# Substitutions in an antibody Fv modelled against a ribbon-helix-helix protein

Target, a ribbon-helix-helix domain-containing protein of the Rhizobium/Agrobacterium group: MEEHFPNQRDEPLTSEDLSVCNHVLDDLCARMGITDNETVARLASIIIELYRQGVHEPEQLKLLAGATRDDPDA

Starting antibody Fv: VH: QVQLVQSGAEVKKPGASVKVSCKASGYTFTDHYINWMRQAPGQGLEWMGWIFPGNGFATYADKFQGRVTFTLDTSISTAYMELSRLRSDDTAVYYCARVDYDTTGFAYWGQGTLVTVSS VL: DVVMTQSPLSLPVTLGQPASISCRSSQSVLFLLGLERLHWYLQKPGQSPQLLIYLVSNRLSGVPDRFSGSGSGTDFTLKISRVEAEDVGVYYCMQKYGITYTFGQGTKLEIK

Predicted starting complex, target first:
């Protein structure tokens, strides 16, 4: 067991924040033809991480999350 | 104004197939998922799957995999649900619905299509 | 598969009294995203379902403020502070988990 505990950045997102993230996730899943839950989960995690880093614009979230999913270690 | 209008009631025999249509208006058809649900008489709602009209990709709930097919005619903004090898317990009202991206819930529903399967 | 369990399944209530409906998920709705994709619907007699509450606690525009949603993790609640005749129908919770959706069994609210 080598993971550390969740950090201080696990603050709850507001319902407005969640609406943006949900919109981006659903739109990307549709446009990318994602049909499996594991890929959805990875994309969702990327979107939340980007959002918490300050990327709040839906179109920018879609662009960056899509690129990150294609190359997750870049 | 977003509207989903479904085809009329159907009566089928066991072993047949049924194809229910869902005509969309008031938005760009290819930009939004169409979800399908059913509700047997006196029973709860059951999600059957979705199709994305922009690319034709579909996902089916495990229970219906292999018996249900979602198709599209984008030229008339219409989605179709076909259920094959019908059984008496497929008697239900079938609904199409569209997600509202702002709420992420099913905010727009068709009026429902009763499919009765009886011998 | 995710299972959504509602309680009670039948809810007779006196006009003007409060009502409370529970929805329990077999898996935490938070674990994928930190997003709680839990919604409530009302199906009035003879009608298609209608969205009431989205993302746990947000009322859809036009929904009276006597409706409120709360909860987190696996346990969620819909409350009606003062039941009115127009509130009669079947209430469903629904969860999106990944790309799939699951409804609770429904709670039939009736005026006694």
């Amino acid at each position: 067991m080598e993971e550390h505990f969740p950090n201080q950045r696990d603050e709850p997102l507001t319902s407005e924040d969640l609406s943006v993230c949900n919109h981006v996730l659903d739109d990307l899943c549709a446009r990318m033809g994602i049909t499996d839950n594991e890929t959805v989960a990875r994309l969702a995690s990327i979107i939340i991480e980007l959002y918490r880093q300050g990327v709040h614009e839906p179109e920018q979230l879609k662009l960056l999350a899509g690129a990150t999913r294609d190359d997750p270690d870049a | 104004q977003v509207q989903l209008v479904q085809s009329g009631a159907e009566v089928k025999k066991p072993g047949a197939s049924v194809k229910v249509s869902c005509k969309a208006s008031g938005y760009t058809f290819t930009d939004h998922y169409i979800n399908w649900m059913r509700q047997a008489p006196g029973q709860g709602l059951e999600w059957m799957g979705w199709i994305f009209p922009g690319n034709g990709f579909a996902t089916y709930a495990d229970k219906f995999q292999g018996r249900v097919t979602f198709t599209l005619d984008t030229s008339i903004s219409t989605a179709y649900m076909e259920l094959s090898r019908l059984r008496s317990d497929d008697t239900a009202v079938y609904y199409c619905a569209r997600v509202d991206y702002d709420t992420t819930g099913f905010a727009y529903w068709g009026q429902g299509t009763l499919v009765t399967v009886s011998s | 598969d995710v299972v959504m369990t509602q309680s009670p399944l039948s809810l007779p209530v006196t006009l003007g009294q409060p009502a409370s409906i529970s929805c329990r998920s077999s898996q935490s709705v938070l674990f994928l995203l930190g997003l709680e994709r839990l919604h409530w619907y009302l199906q009035k007699p003879g009608q298609s379902p209608q969205l009431l509450i989205y993302l746990v606690s947000n009322r859809l525009s036009g929904v009276p403020d006597r409706f409120s949603g709360s909860g987190s993790g696996t346990d969620f609640t819909l409350k009606i502070s003062r039941v009115e005749a127009e509130d009669v129908g079947v209430y469903y919770c629904m969860q999106k988990y990944g790309i799939t959706y699951t409804f609770g069994q429904g709670t039939k609210l009736e005026i006694k």

The site was mostly helical, comprising target residues from S15 to R31, a loop bearing G33, I34 and T35, and a further helical stretch from N37 to I48. Numbering is sequential along each chain and follows no antibody convention. All structures and binding outcomes described here came from prediction, and none was measured.

In the starting design, heavy-chain Y33 lay against target D26 and A30, heavy-chain F57 against target G33, and CDR-H3 along target S19, N22 and H23. Light-chain L32, L33 and L35 covered a nonpolar surface formed by target L18, A41, A44 and I48. Light-chain R37 and K96 formed salt bridges with target D26, the arginine also hydrogen-bonding to target N22, and light-chain I99 met target T35.

## Heavy-chain W50->M

The substitution W50->M in CDR-H2 left predicted affinity about the same, and the starting design remained the running best. Neither the indole nor the flexible methionine held a steady target contact. Light-chain L32 and L33 lost touch with target A41 and A44, respectively, at no evident cost.

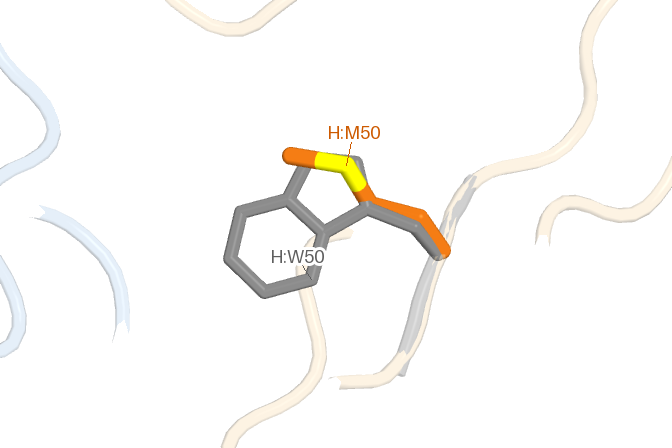
Heavy-chain W50->M, with the old binder laid onto the new pose, the old side chain gray and the new one orange; target residues, blue in close-ups, are too distant to appear here. In every panel, a dashed line is a polar contact in that particular model; the discussion ignores those that don't recur across predictions.

## Heavy-chain F57->W

With F57->W, also in CDR-H2, predicted binding was essentially unchanged, and the mutant was set aside. Phenylalanine had rested against G33 in the target loop, whereas the larger tryptophan leaned on target R31. One contact apparently compensated for the other.

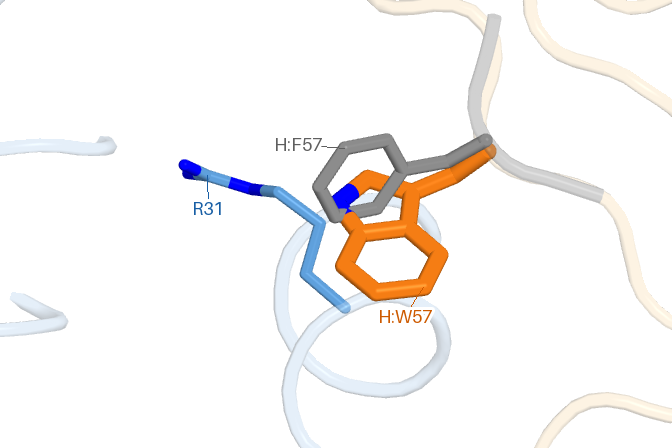
Heavy-chain F57->W beside target R31, with the old binder laid onto the new pose.

## Heavy-chain Y33->K

Replacing tyrosine with lysine in CDR-H1, Y33->K, made predicted binding far stronger, and this mutant became the running best. Tyrosine had covered target D26 and A30, of which lysine retained A30. Heavy-chain F52 now reached target R31, and heavy-chain N55 hydrogen-bonded to that residue's backbone, although light-chain R37 lost its salt bridge to target D26. Removing the bulky ring may have let CDR-H2 settle against the end of the helix, and a positive charge plausibly suited the neighbourhood of the aspartate.

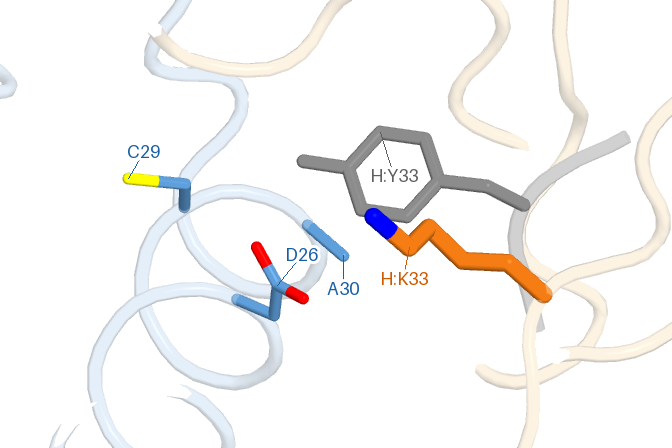
Heavy-chain Y33->K with target D26, C29 and A30.

## Light-chain I99->V

The I99->V mutant, altered in CDR-L3, outperformed the running best in silico and replaced it, carrying heavy-chain K33 along. In this background both isoleucine and valine contacted target C29 and T35, and the only change elsewhere was a lost hydrogen bond between light-chain R37 and target N22. The contacts therefore did not explain the gain, though a branched side chain smaller by one carbon may have fitted more comfortably.

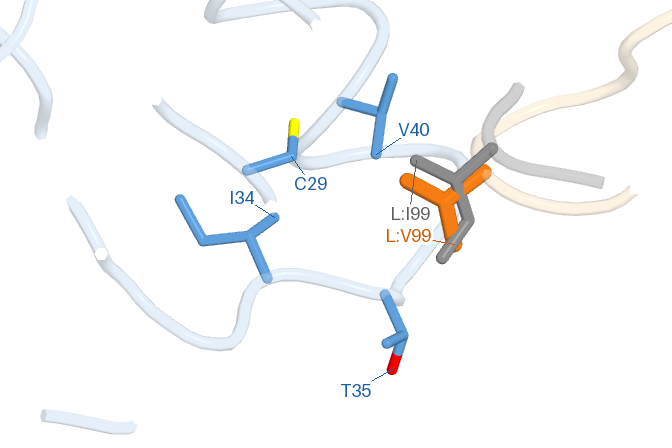
Light-chain I99->V among target C29, I34, T35 and V40.

## Light-chain L30->F

Enlarging a CDR-L1 leucine through L30->F had no clear effect on predicted affinity and was not kept. Neither side chain engaged the target consistently. Light-chain L32 gained contact with target V40, and light-chain R37 recovered its hydrogen bond to target N22. Meanwhile, a salt bridge that heavy-chain K33 made with target D26 in the running best disappeared.

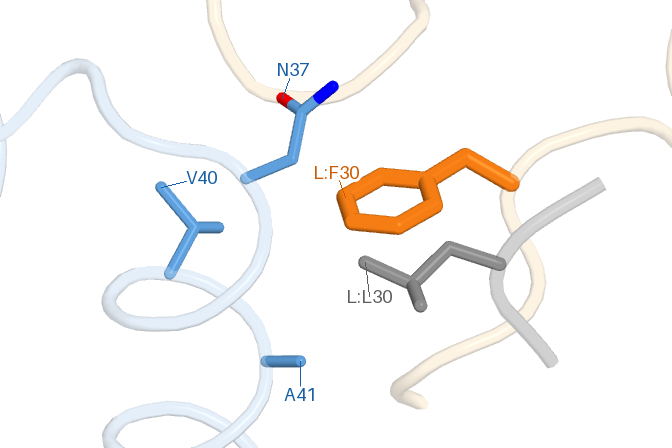
Light-chain L30->F with target N37, V40 and A41.

## Light-chain Y97->R

The CDR-L3 substitution Y97->R was about level with the running best by the score, so tyrosine stayed. Its ring had lain against target N37, which arginine only grazed, while light-chain R37 regained its hydrogen bond to target N22. Close aromatic contact thus seemed dispensable when a long, charged side chain took its place.

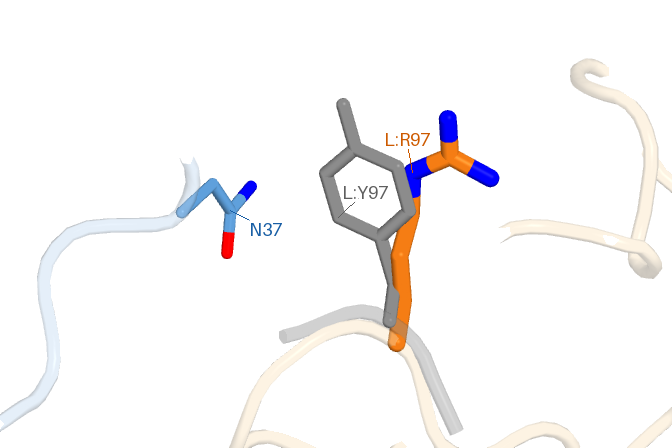
Light-chain Y97->R beside target N37.

## Light-chain L33->V

After L33->V in CDR-L1, predicted affinity held roughly steady and the running best stood. Leucine had sat against target A44 and I48, whereas the shorter valine merely brushed target L18 and I48. Target D26 exchanged its salt bridge with heavy-chain K33 for one with light-chain R37. The contacts left unclear why the thinner hydrophobic coverage carried no penalty.

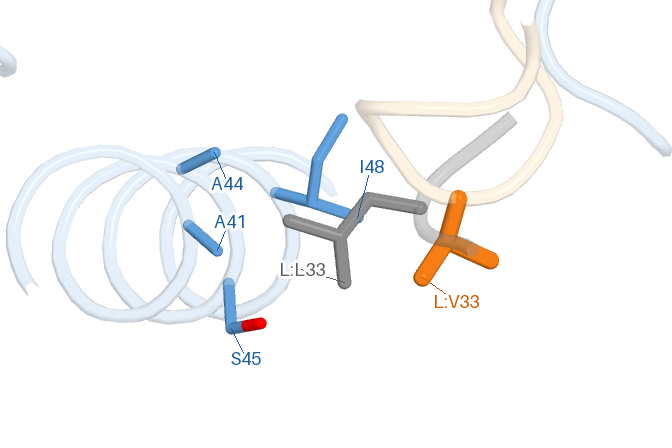
Light-chain L33->V with target A41, A44, S45 and I48.

## Heavy-chain F52->S

With F52->S in CDR-H2, predicted affinity fell sharply, and the mutant was discarded. Phenylalanine had covered target A30 and R31, but the serine mutant could not be placed reliably on the target, so its contacts were unknown. A small hydroxyl side chain probably could not replace the broad nonpolar face that the ring presented to the helix end.

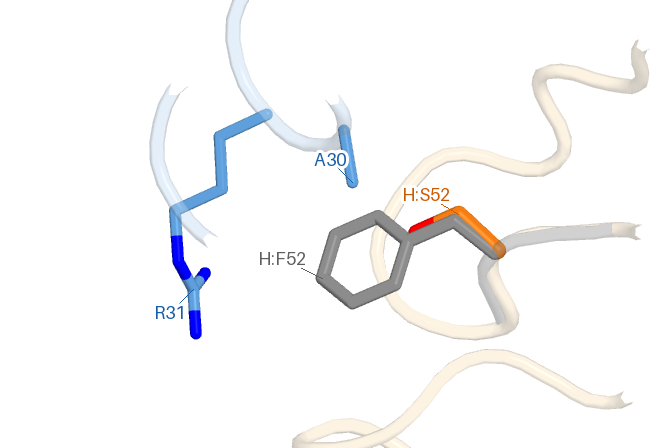
Heavy-chain F52->S near target A30 and R31, with the mutant laid onto the earlier design's pose.

## Heavy-chain N55->Y

Introducing a ring into CDR-H2 by N55->Y made predicted binding far weaker, and asparagine was retained. It had hydrogen-bonded to the backbone of target A30 and R31, a natural role for an amide near the end of a helix, where carbonyls often lack partners. No dependable binding arrangement emerged for the mutant. Tyrosine was perhaps too bulky and rigid for this position.

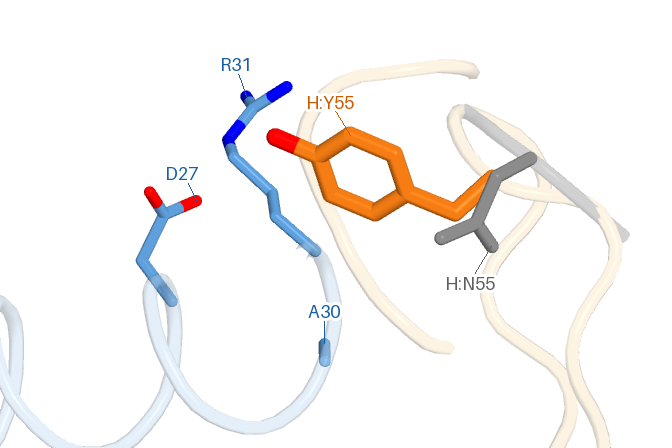
Heavy-chain N55->Y near target D27, A30 and R31, with the mutant laid onto the earlier design's pose.

## Heavy-chain F57->W, revisited

Made again, now alongside heavy-chain K33 and light-chain V99, F57->W underperformed in silico by a wide margin and was dropped. Phenylalanine had spanned target G33 and T35, but tryptophan kept only G33. New contact and hydrogen bonding between light-chain R37 and target N22 did not make up the difference. Because the same substitution had been neutral in the starting design, the more closely engaged CDR-H2 may have had less freedom to accommodate a larger ring.

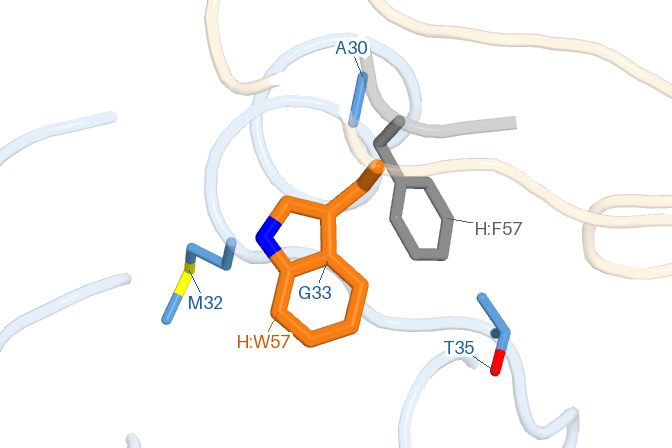
Heavy-chain F57->W with target A30, M32, G33 and T35.

## Heavy-chain N55->E

The N55->E mutant roughly matched the running best in predicted affinity and was not adopted. In place of asparagine's hydrogen bonds to the backbone of target A30 and R31, glutamate lay along that arginine and formed a salt bridge with it. Light-chain L32 also reached target L25, while light-chain R37 bonded to target N22 and took over the salt bridge to target D26 from heavy-chain K33. These gains plausibly offset the lost backbone bonds.

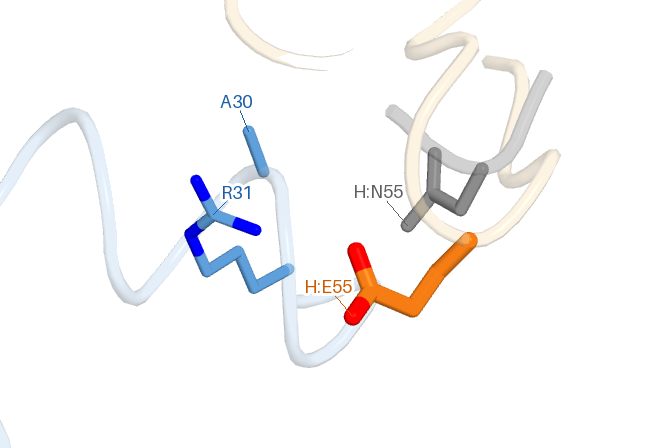
Heavy-chain N55->E beside target A30 and R31.

## Light-chain Y97->A

Truncation by Y97->A in CDR-L3 gave lower predicted affinity, leaving the running best in place. Alanine scarcely reached target N37, against which tyrosine had rested. Arginine had loosened the same contact without penalty, so that loss alone was an insufficient explanation. A large side chain may have helped to support the loop or shield the edge of the interface.

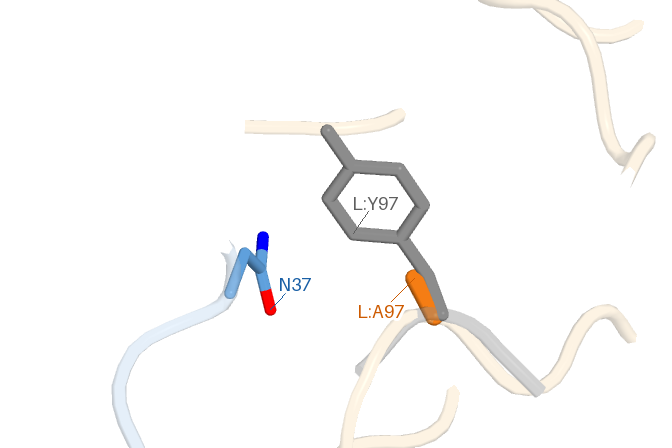
Light-chain Y97->A beside target N37.

## Light-chain N58->L

In CDR-L2, N58->L made little difference to predicted binding and was not carried forward. Asparagine had no lasting contact, and leucine only skimmed target S15, suggesting a peripheral position with little surface to bury. Light-chain F31 gained contact with target A41 as light-chain L33 withdrew from target A44.

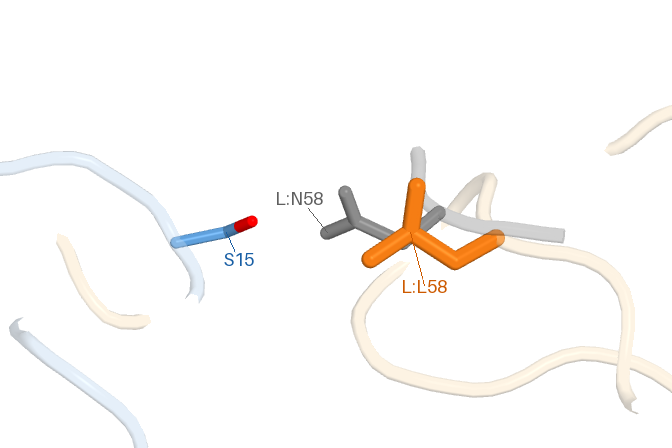
Light-chain N58->L near target S15.

## Light-chain V99->A

The V99->A mutant was inferior by the score, and valine was kept in CDR-L3. Alanine still met target T35 but no longer reached target C29. Elsewhere, light-chain L33 lost target A44, and light-chain R37 regained its bond to target N22. Taken with the isoleucine result, this suggested a size optimum, with valine just large enough to bridge the target's helix and loop.

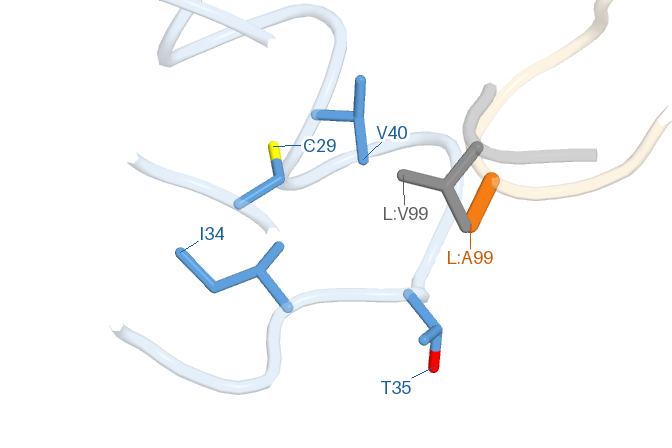
Light-chain V99->A among target C29, I34, T35 and V40.

## Light-chain N58->S

With N58->S in CDR-L2, predicted affinity hardly moved and the running best was unchanged. Serine made glancing contact with target S15, where asparagine had held none steadily. Once more, light-chain F31 picked up target A41 and light-chain L33 released target A44. The similar behaviour of serine and leucine implied that side-chain chemistry mattered little here.

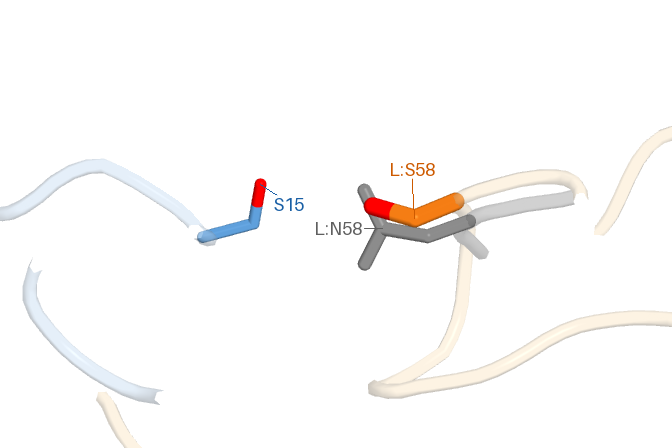
Light-chain N58->S near target S15.

## Heavy-chain T104->F

When T104->F was introduced into CDR-H3, predicted affinity rose, and the mutant became the running best. Threonine had touched only target N22, whereas phenylalanine extended across target S19, N22 and H23. Light-chain R37 regained its hydrogen bond to target N22 and its salt bridge to target D26, which heavy-chain K33 relinquished. The flat ring probably helped by covering adjacent helical turns, polar though their side chains were.

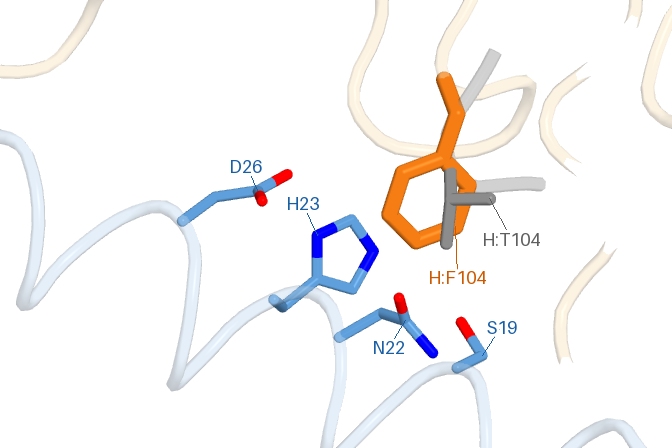
Heavy-chain T104->F with target S19, N22, H23 and D26.

## Heavy-chain F104->Q

Exchanging that ring for an amide, F104->Q, weakened predicted binding, so phenylalanine remained. Glutamine hydrogen-bonded to target S19 and N22 and still lay against the latter, but it lost target H23. Light-chain L33 also parted from target L25. Exposed hydrogen bonds compete with water, which may explain why they were worth less than the ring's broad coverage.

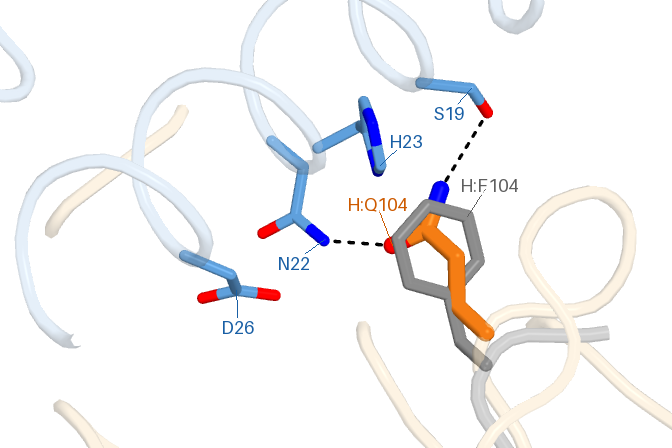
Heavy-chain F104->Q with target S19, N22, H23 and D26.

## Heavy-chain N55->D

The CDR-H2 substitution N55->D gave far lower predicted affinity and was rejected. Aspartate formed a salt bridge with target R31 but, lacking an amide donor, gave up the backbone bonds to target A30 and R31. Heavy-chain F52 lost both of those residues, heavy-chain F57 moved onto them from target G33, and heavy-chain K33 paired with target D27. Since glutamate had been tolerated, charge alone was an unlikely cause. The shorter acid perhaps reached the arginine only by displacing the loop.

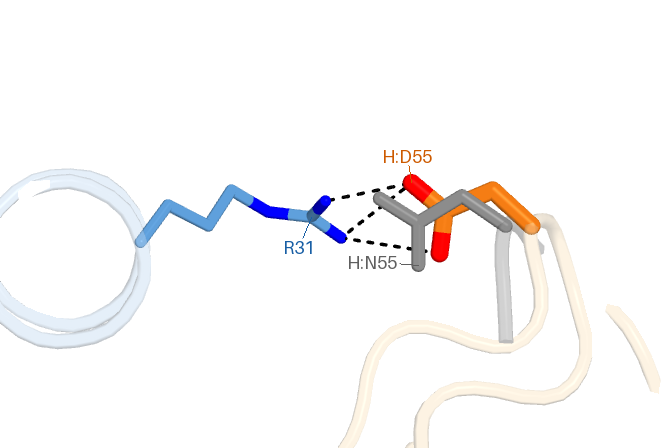
Heavy-chain N55->D beside target R31, with the old binder laid onto the new pose.

## Heavy-chain Y33->K + light-chain I99->V + heavy-chain T104->F

The overall best design combined these three substitutions. Its predicted binding was far stronger than that of the starting design, and its interface was modelled with confidence.

Final sequence: VH: QVQLVQSGAEVKKPGASVKVSCKASGYTFTDHKINWMRQAPGQGLEWMGWIFPGNGFATYADKFQGRVTFTLDTSISTAYMELSRLRSDDTAVYYCARVDYDTFGFAYWGQGTLVTVSS VL: DVVMTQSPLSLPVTLGQPASISCRSSQSVLFLLGLERLHWYLQKPGQSPQLLIYLVSNRLSGVPDRFSGSGSGTDFTLKISRVEAEDVGVYYCMQKYGVTYTFGQGTKLEIK

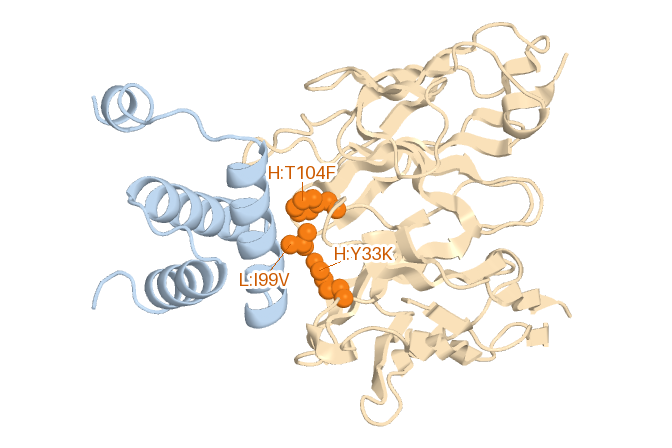
The whole final complex, with the target pale blue, the binder pale orange and the side chains that differ from the start as orange spheres.

## What the predictions favored

Around target A30, R31 and the adjoining loop, the predictions favored phenylalanines at heavy-chain 52 and 57, with asparagine at heavy-chain 55 bonding to the backbone and glutamate an acceptable alternative. Lysine was much preferred to tyrosine at heavy-chain 33, probably for indirect reasons, since it held no steady contact in the final complex. Over target S19, N22 and H23, phenylalanine at heavy-chain 104 was preferred to either polar residue tried.

In the light chain, the favored arrangement placed R37 and K96 against target D26, the CDR-L1 leucines over the nonpolar helical surface, valine at 99 against target C29 and T35, and a large residue at 97 near target N37. Light-chain 30, 33 and 58 and heavy-chain 50 tolerated the substitutions tried, without benefit.

The predictions most strongly disfavored disturbing the engaged CDR-H2 with serine at heavy-chain 52, tyrosine or aspartate at 55, or tryptophan at 57. They also argued against alanine at light-chain 97 or 99, and against trading the ring at heavy-chain 104 for glutamine's hydrogen bonds.